User: What is the target, and where does the binder sit?

Reply: The target is bacterial RuvC, an enzyme that cuts Holliday junctions in DNA. The site spans a strand, the following loop and a helix rich in acidic residues.

User: Here is the target: MKNGPRNSQKQARRILGIDPGLATTGLGLIEADERRQLTVLEWLTISTAAGLPLSDRLEEIRKDLLTYLQEHRPDLAVVERLFFSTNVKTAFDVAQVRGVILLTLAEQGIACLEPNPLTLKSCITGDGRADKRQMQDMLCRILDLKEIPKPDDAADALALAVFGAMQQQGLGIEGRA

And the starting 70-residue minibinder: SDAEFAYSSRRTLHELKRQKSVGGMTPKLRAQFEALAAEVRARLAAGGQSEKNRILLEHIVEVIEEQLRQ

Predicted starting complex, target first:
Amino acid sequence: MKNGPRNSQKQARRILGIDPGLATTGLGLIEADERRQLTVLEWLTISTAAGLPLSDRLEEIRKDLLTYLQEHRPDLAVVERLFFSTNVKTAFDVAQVRGVILLTLAEQGIACLEPNPLTLKSCITGDGRADKRQMQDMLCRILDLKEIPKPDDAADALALAVFGAMQQQGLGIEGRA
Amino acid sequence: SDAEFAYSSRRTLHELKRQKSVGGMTPKLRAQFEALAAEVRARLAAGGQSEKNRILLEHIVEVIEEQLRQ
Repeated sequence: MKNGPRNSQKQARRILGIDPGLATTGLGLIEADERRQLTVLEWLTISTAAGLPLSDRLEEIRKDLLTYLQEHRPDLAVVERLFFSTNVKTAFDVAQVRGVILLTLAEQGIACLEPNPLTLKSCITGDGRADKRQMQDMLCRILDLKEIPKPDDAADALALAVFGAMQQQGLGIEGRA
Repeated sequence: SDAEFAYSSRRTLHELKRQKSVGGMTPKLRAQFEALAAEVRARLAAGGQSEKNRILLEHIVEVIEEQLRQ
């Protein structure tokens, strides 16, 4: 079922989930039709070389993301907030990548949601304490996928995109958020 | 220039990875990954890159090899 794109007040929305990481940043793009099913458009990762200085790695992420945003023009981006973890070094790397991503989104005028992990899990599965397998199983059901995309960074990015689609309030209150 | 080649190769790699996500690793797509790897390796063998561009190109080959192993 397809809504008429130019002769309708309703348009499909493109939601981009972004899973930050210095070595690997996940991207997941879905399309949400008003009150309709969610469709996966694509997923991929941005990878950077460990042999480069941090500033060069961040530059590569920014360039790749900027090009992606210009080509795909999402209506909404979703980037998970940092959650306290056991690895301080990794948390700093992720925070620095998140900063570049958020800046790039702001420069492109793209609205961004920043769920924490508990809120994301609750939205996707109904259980804020869901484990990784439960999240992946529900994600496949929601997106009508035969198997979870790999690598995990891409799957995590798709989950964020699904969160964005559900939170846009196009599900119930006209999508005014 | 070497910077332009690295950027262009990286964009091509992203497009191939996107195609793999949509349709899986077909024989045609596998050949495209292999062709890109060969092109990047030929550029590396010709030499003359800055250290940064050499690292970028080597990484592109490493990512391609990972994709081909999946």

How are variants judged?

Reply: Each is compared with the reference, the best design so far. All structures and outcomes are computed predictions, not measurements.

User: Would Arg10→Ile/Ser21→Phe/His59→Trp be preferred over the start for engaging RuvC?

Reply: No, the start is predicted to bind far better. Its Arg10 forms salt bridges with target Glu60 and Asp64, Ser21 hydrogen-bonds to target Trp43's backbone, and His59 rests against target Thr48 and Ala49. The variant has no reliable placement. Lost polar bonds or added bulk could be responsible, but no swap can be singled out.

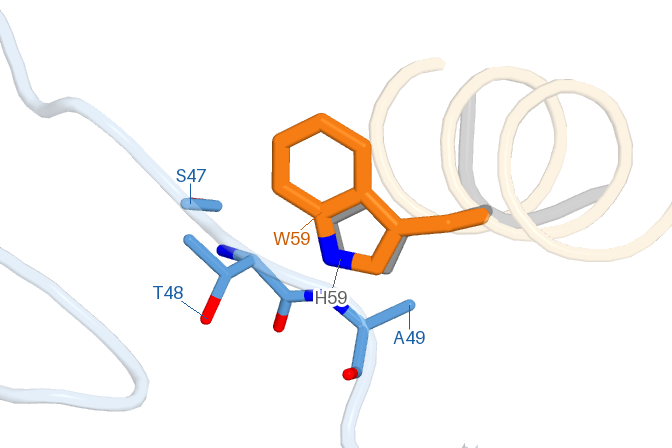
His59→Trp overlaid on the reference pose, with the old side chain gray, the new one orange, and target Ser47, Thr48 and Ala49 blue. The close-ups each come from a single predicted structure, whose polar contacts are dashed; the text goes by what most predictions agree on, which may be fewer bonds.

User: For Gln67→Phe, which way does binding move?

Reply: Neither way appreciably, in the prediction. Position 67, on binder helix 3, makes no lasting target contact with either side chain, so the ring presumably has nothing to grip.

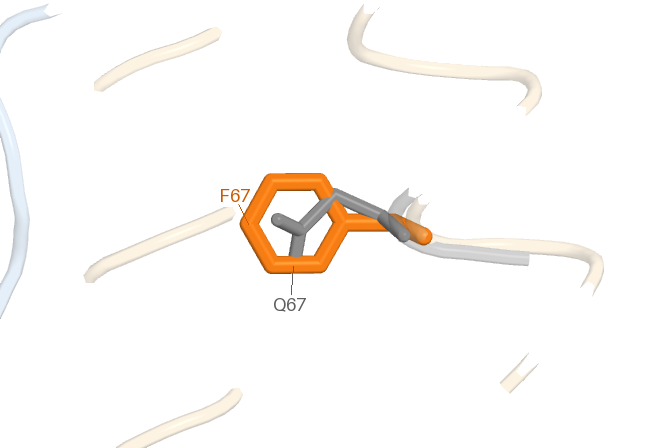
Gln67→Phe, with no target residue near enough to draw.

User: Is the effect of Lys52→Val on affinity positive, negative or null?

Reply: Strongly negative, as modelled. Binder Lys52 pairs with target Asp56 and Glu59, and with valine no convincing complex emerges. A short, uncharged side chain cannot form those salt bridges, which likely explains the loss.

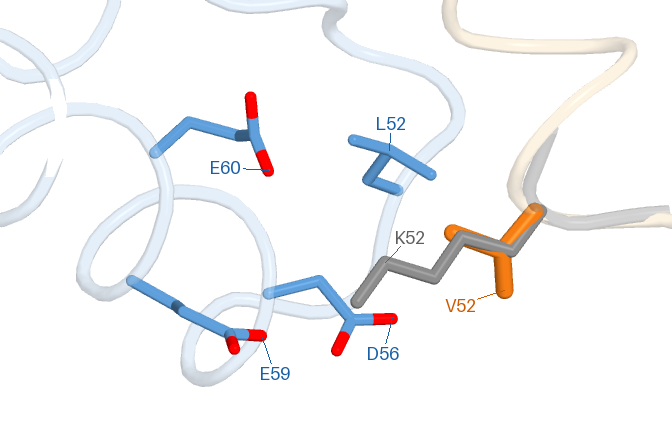
Lys52→Val overlaid on the reference pose, near target Leu52, Asp56, Glu59 and Glu60.

User: Would Arg11→Lys/Arg18→Asn/Ile55→Met be preferred over the reference?

Reply: No, the reference is expected to bind far better. Its Arg11 and Arg18 pair with target Glu71 and Glu42 respectively, while its Ile55 sits against target Gly51 and Leu52. The variant's placement is uncertain, and the effects of altered charge, reach and shape cannot be separated.

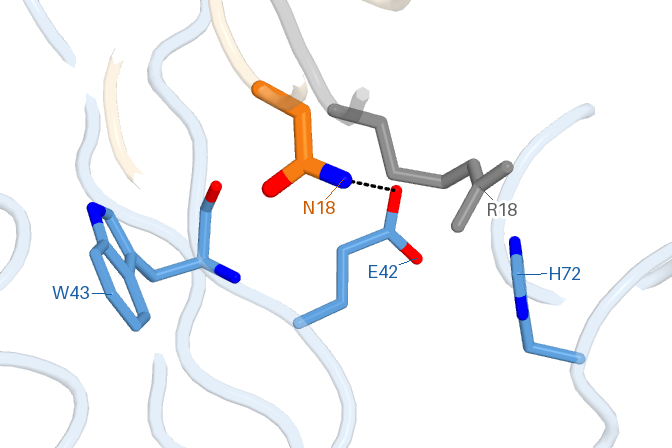
Arg18→Asn beside target Glu42, Trp43 and His72.

User: In which direction does His59→Asn take binding?

Reply: Downward: predicted binding deteriorates. Histidine touches target Thr48 and Ala49, whereas asparagine keeps only Ala49, and binder Arg10 stops packing against target Asp64. The ring probably covers this loop better than the smaller amide.

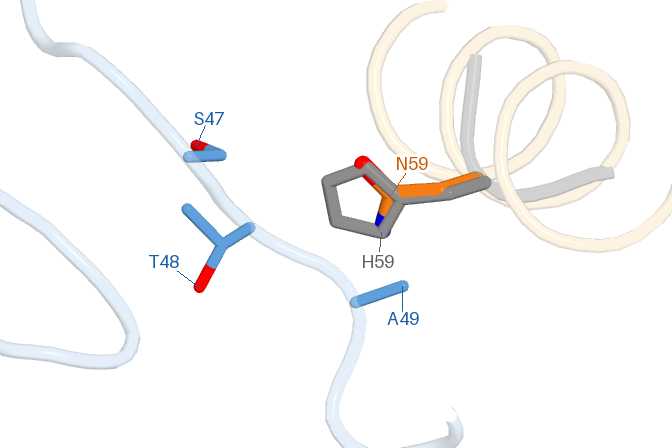
His59→Asn beside target Ser47, Thr48 and Ala49.

User: Is Tyr7→Trp positive, negative or null for affinity?

Reply: Positive, with a large predicted gain. On binder helix 1, tyrosine lies against target Lys63 and hydrogen-bonds to Thr67. Tryptophan gives up that bond but covers both Lys63 and Asp64, while binder Arg10 gains packing against target Glu60. The broader ring seems to suit this helix, where even charged side chains offer carbon surface. This variant becomes the reference.

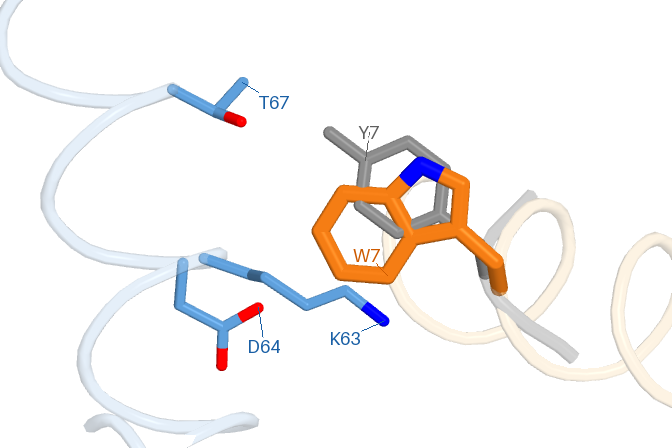
Tyr7→Trp beside target Lys63, Asp64 and Thr67.

User: Would Arg11→Asn/Arg18→Tyr/His59→Thr be preferred over that reference?

Reply: No, its computed binding is far weaker. In the reference, Arg11 only grazes target Thr67, Arg18 pairs with target Glu42, and His59 lies along target Ser47 through Ala49. The variant cannot be placed reliably. Losing the histidine may contribute, given His59→Asn, but the swaps are not isolated.

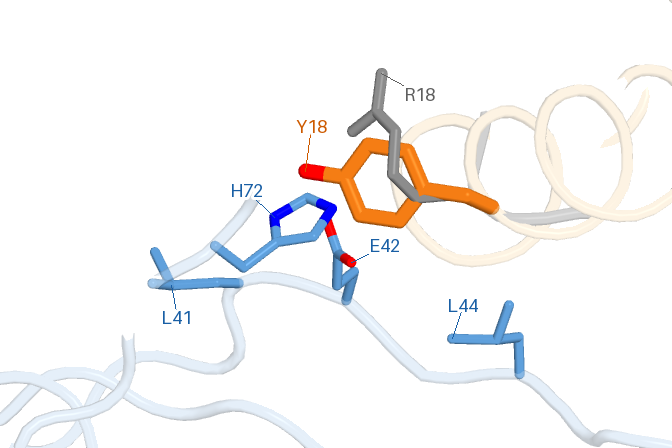
Arg18→Tyr overlaid on the reference pose, near target Leu41, Glu42, Leu44 and His72.

User: Which way does binding go with Arg10→His?

Reply: Sharply downward, by prediction. Binder Arg10 links two parts of the target, hydrogen-bonding to Ser47's backbone while pairing with Glu60 and Asp64. Histidine, shorter and mostly neutral, probably cannot span them, and no dependable binding mode appears.

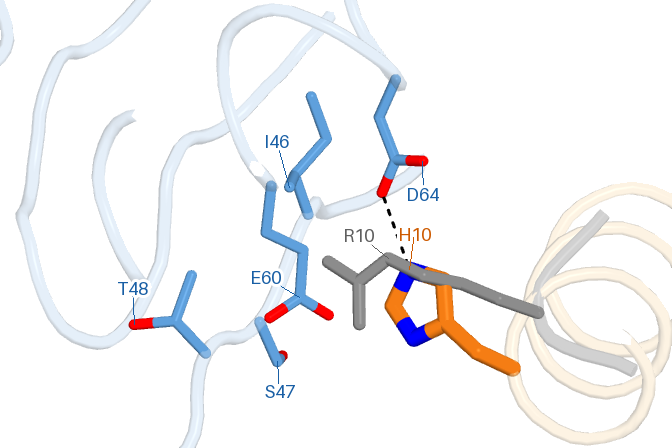
Arg10→His near target Ser47, Glu60 and Asp64.

User: Is the effect of Lys17→Gln positive, negative or null?

Reply: Positive: predicted affinity improves. Both residues hydrogen-bond to the backbone and side chain of target Thr45, but glutamine also nestles against Leu44. Binder Arg18 gains contact with target Leu44 and His72, and binder His59 a hydrogen bond to target Ser47. A neutral amide, able to donate and accept hydrogen bonds, may fit this strand better. Gln17 joins Trp7 in the reference.

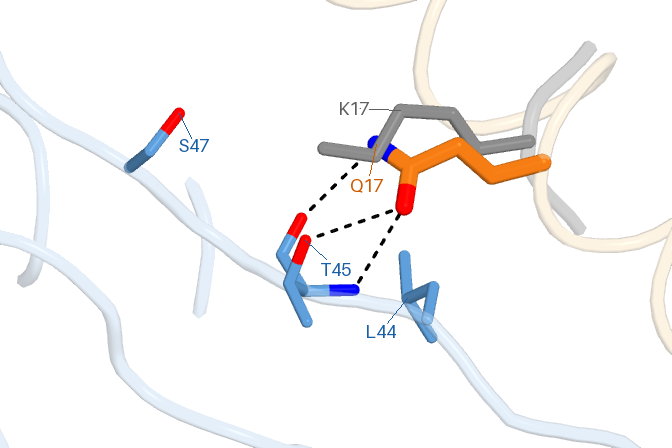
Lys17→Gln beside target Leu44, Thr45 and Ser47.

User: Would Gln70→Asp be preferred?

Reply: No; neither design is predicted to bind better. The binder's terminal glutamine only brushes target Lys150, and aspartate forms no persistent contact despite its complementary charge.

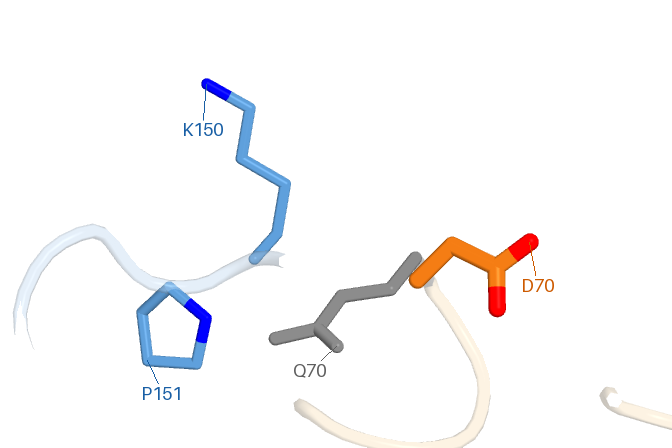
Gln70→Asp near target Lys150 and Pro151.

User: For Ile60→Leu, what is the direction of any change?

Reply: There is essentially none in modelled binding. Neither side chain steadily touches RuvC. Binder Lys52 loses its salt bridge to target Glu59, and binder His59 its bond to target Ser47, without evident cost.

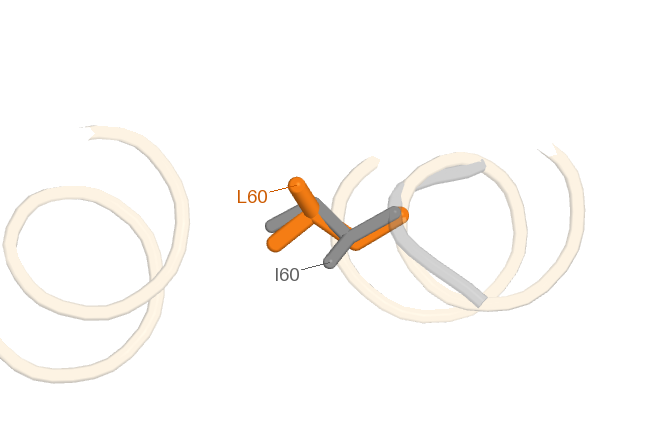
Ile60→Leu, with no target residue close enough to show.

User: Is His14→Leu/Arg18→Ser/Leu56→Gln positive, negative or null?

Reply: Positive: computed binding improves. Binder Leu14 touches target Leu44 and Asp64, as histidine did. Ser18 trades a salt bridge with target Glu42 for a hydrogen bond and gives up contact with target Leu44 and His72. Gln56 stays against target Leu52 and now hydrogen-bonds to Glu60. That bond or a more hydrophobic neighbor for Leu44 may help, but no single swap can take the credit. All three enter the reference.

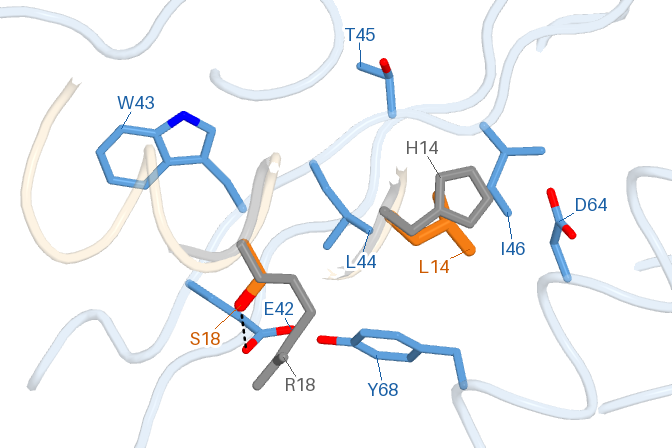
Arg18→Ser and His14→Leu near target Glu42, Leu44 and Asp64.

User: Would Arg10→Glu/Ile55→Val/His59→Asn be favored over it?

Reply: No, the reference is predicted to bind far better. Its Arg10 pairs with target Glu60 and Asp64, which would plausibly repel glutamate, and its Ile55 and His59 cover the target loop. The variant has no trustworthy placement, so each swap's share is unknown.

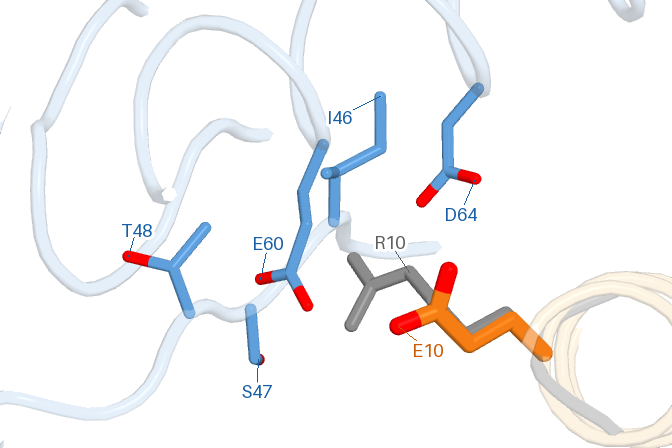
Arg10→Glu overlaid on the reference pose, near target Ser47, Glu60 and Asp64.

User: Which way does Arg10→Val shift binding?

Reply: Steeply downward in the prediction, with no well-defined complex. Valine can replace neither arginine's salt bridges nor its bond to target Ser47. Together with histidine and glutamate, this suggests the position needs length and positive charge.

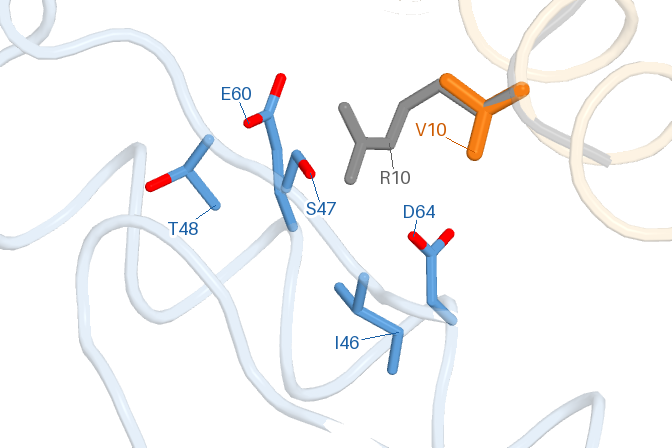
Arg10→Val overlaid on the reference pose, near target Ser47, Glu60 and Asp64.

User: Is Arg11→Gln/Ser18→Arg/Gln56→Arg positive, negative or null?

Reply: About null for predicted affinity, so the reference stays. Binder position 11 exchanges a salt bridge with target Glu71 for a hydrogen bond to Asp64. Arg18 touches target Glu42, Leu44 and His72 but lacks serine's hydrogen bond. Arg56 pairs with target Glu60, while binder Lys52 loses its bridge to target Glu59. Gains and losses may cancel.

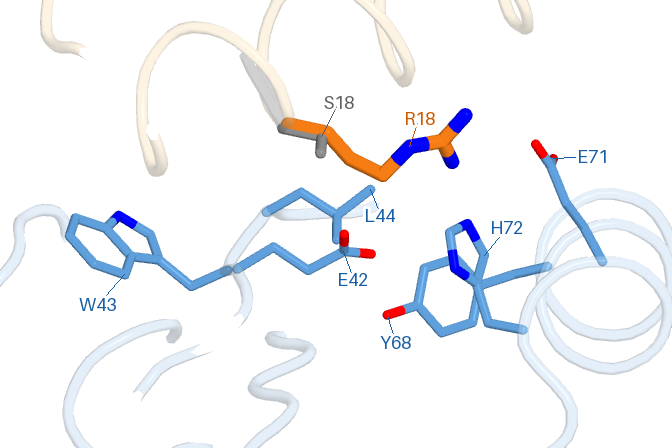
Ser18→Arg near target Glu42, Leu44 and His72.

User: Which design is best overall?

Reply: The one carrying Tyr7→Trp/His14→Leu/Lys17→Gln/Arg18→Ser/Leu56→Gln, which has a confidently modelled interface and is predicted to bind far better than the start.

Its sequence is: SDAEFAWSSRRTLLELQSQKSVGGMTPKLRAQFEALAAEVRARLAAGGQSEKNRIQLEHIVEVIEEQLRQ

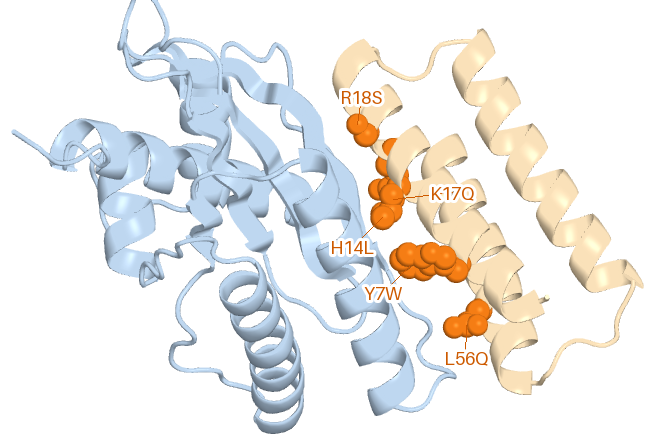
The whole complex, with RuvC pale blue, the binder pale orange and side chains that differ from the start as orange spheres.

User: What does this target want from a binder?

Reply: The predictions favor long, positive side chains facing its acidic helix: binder Arg10 at target Glu60 and Asp64, and binder Lys52 at target Asp56 and Glu59. They also favor tryptophan's broad ring at binder position 7, glutamine's amide at 17 against the strand, and histidine at 59 against the loop. Binder Leu14, Ser18 and Gln56 are supported only as a set.

They argue against shortening and neutralizing binder positions 10 or 52, or shrinking 59, and show no gain from the swaps at 60, 67 and 70, which make little or no target contact.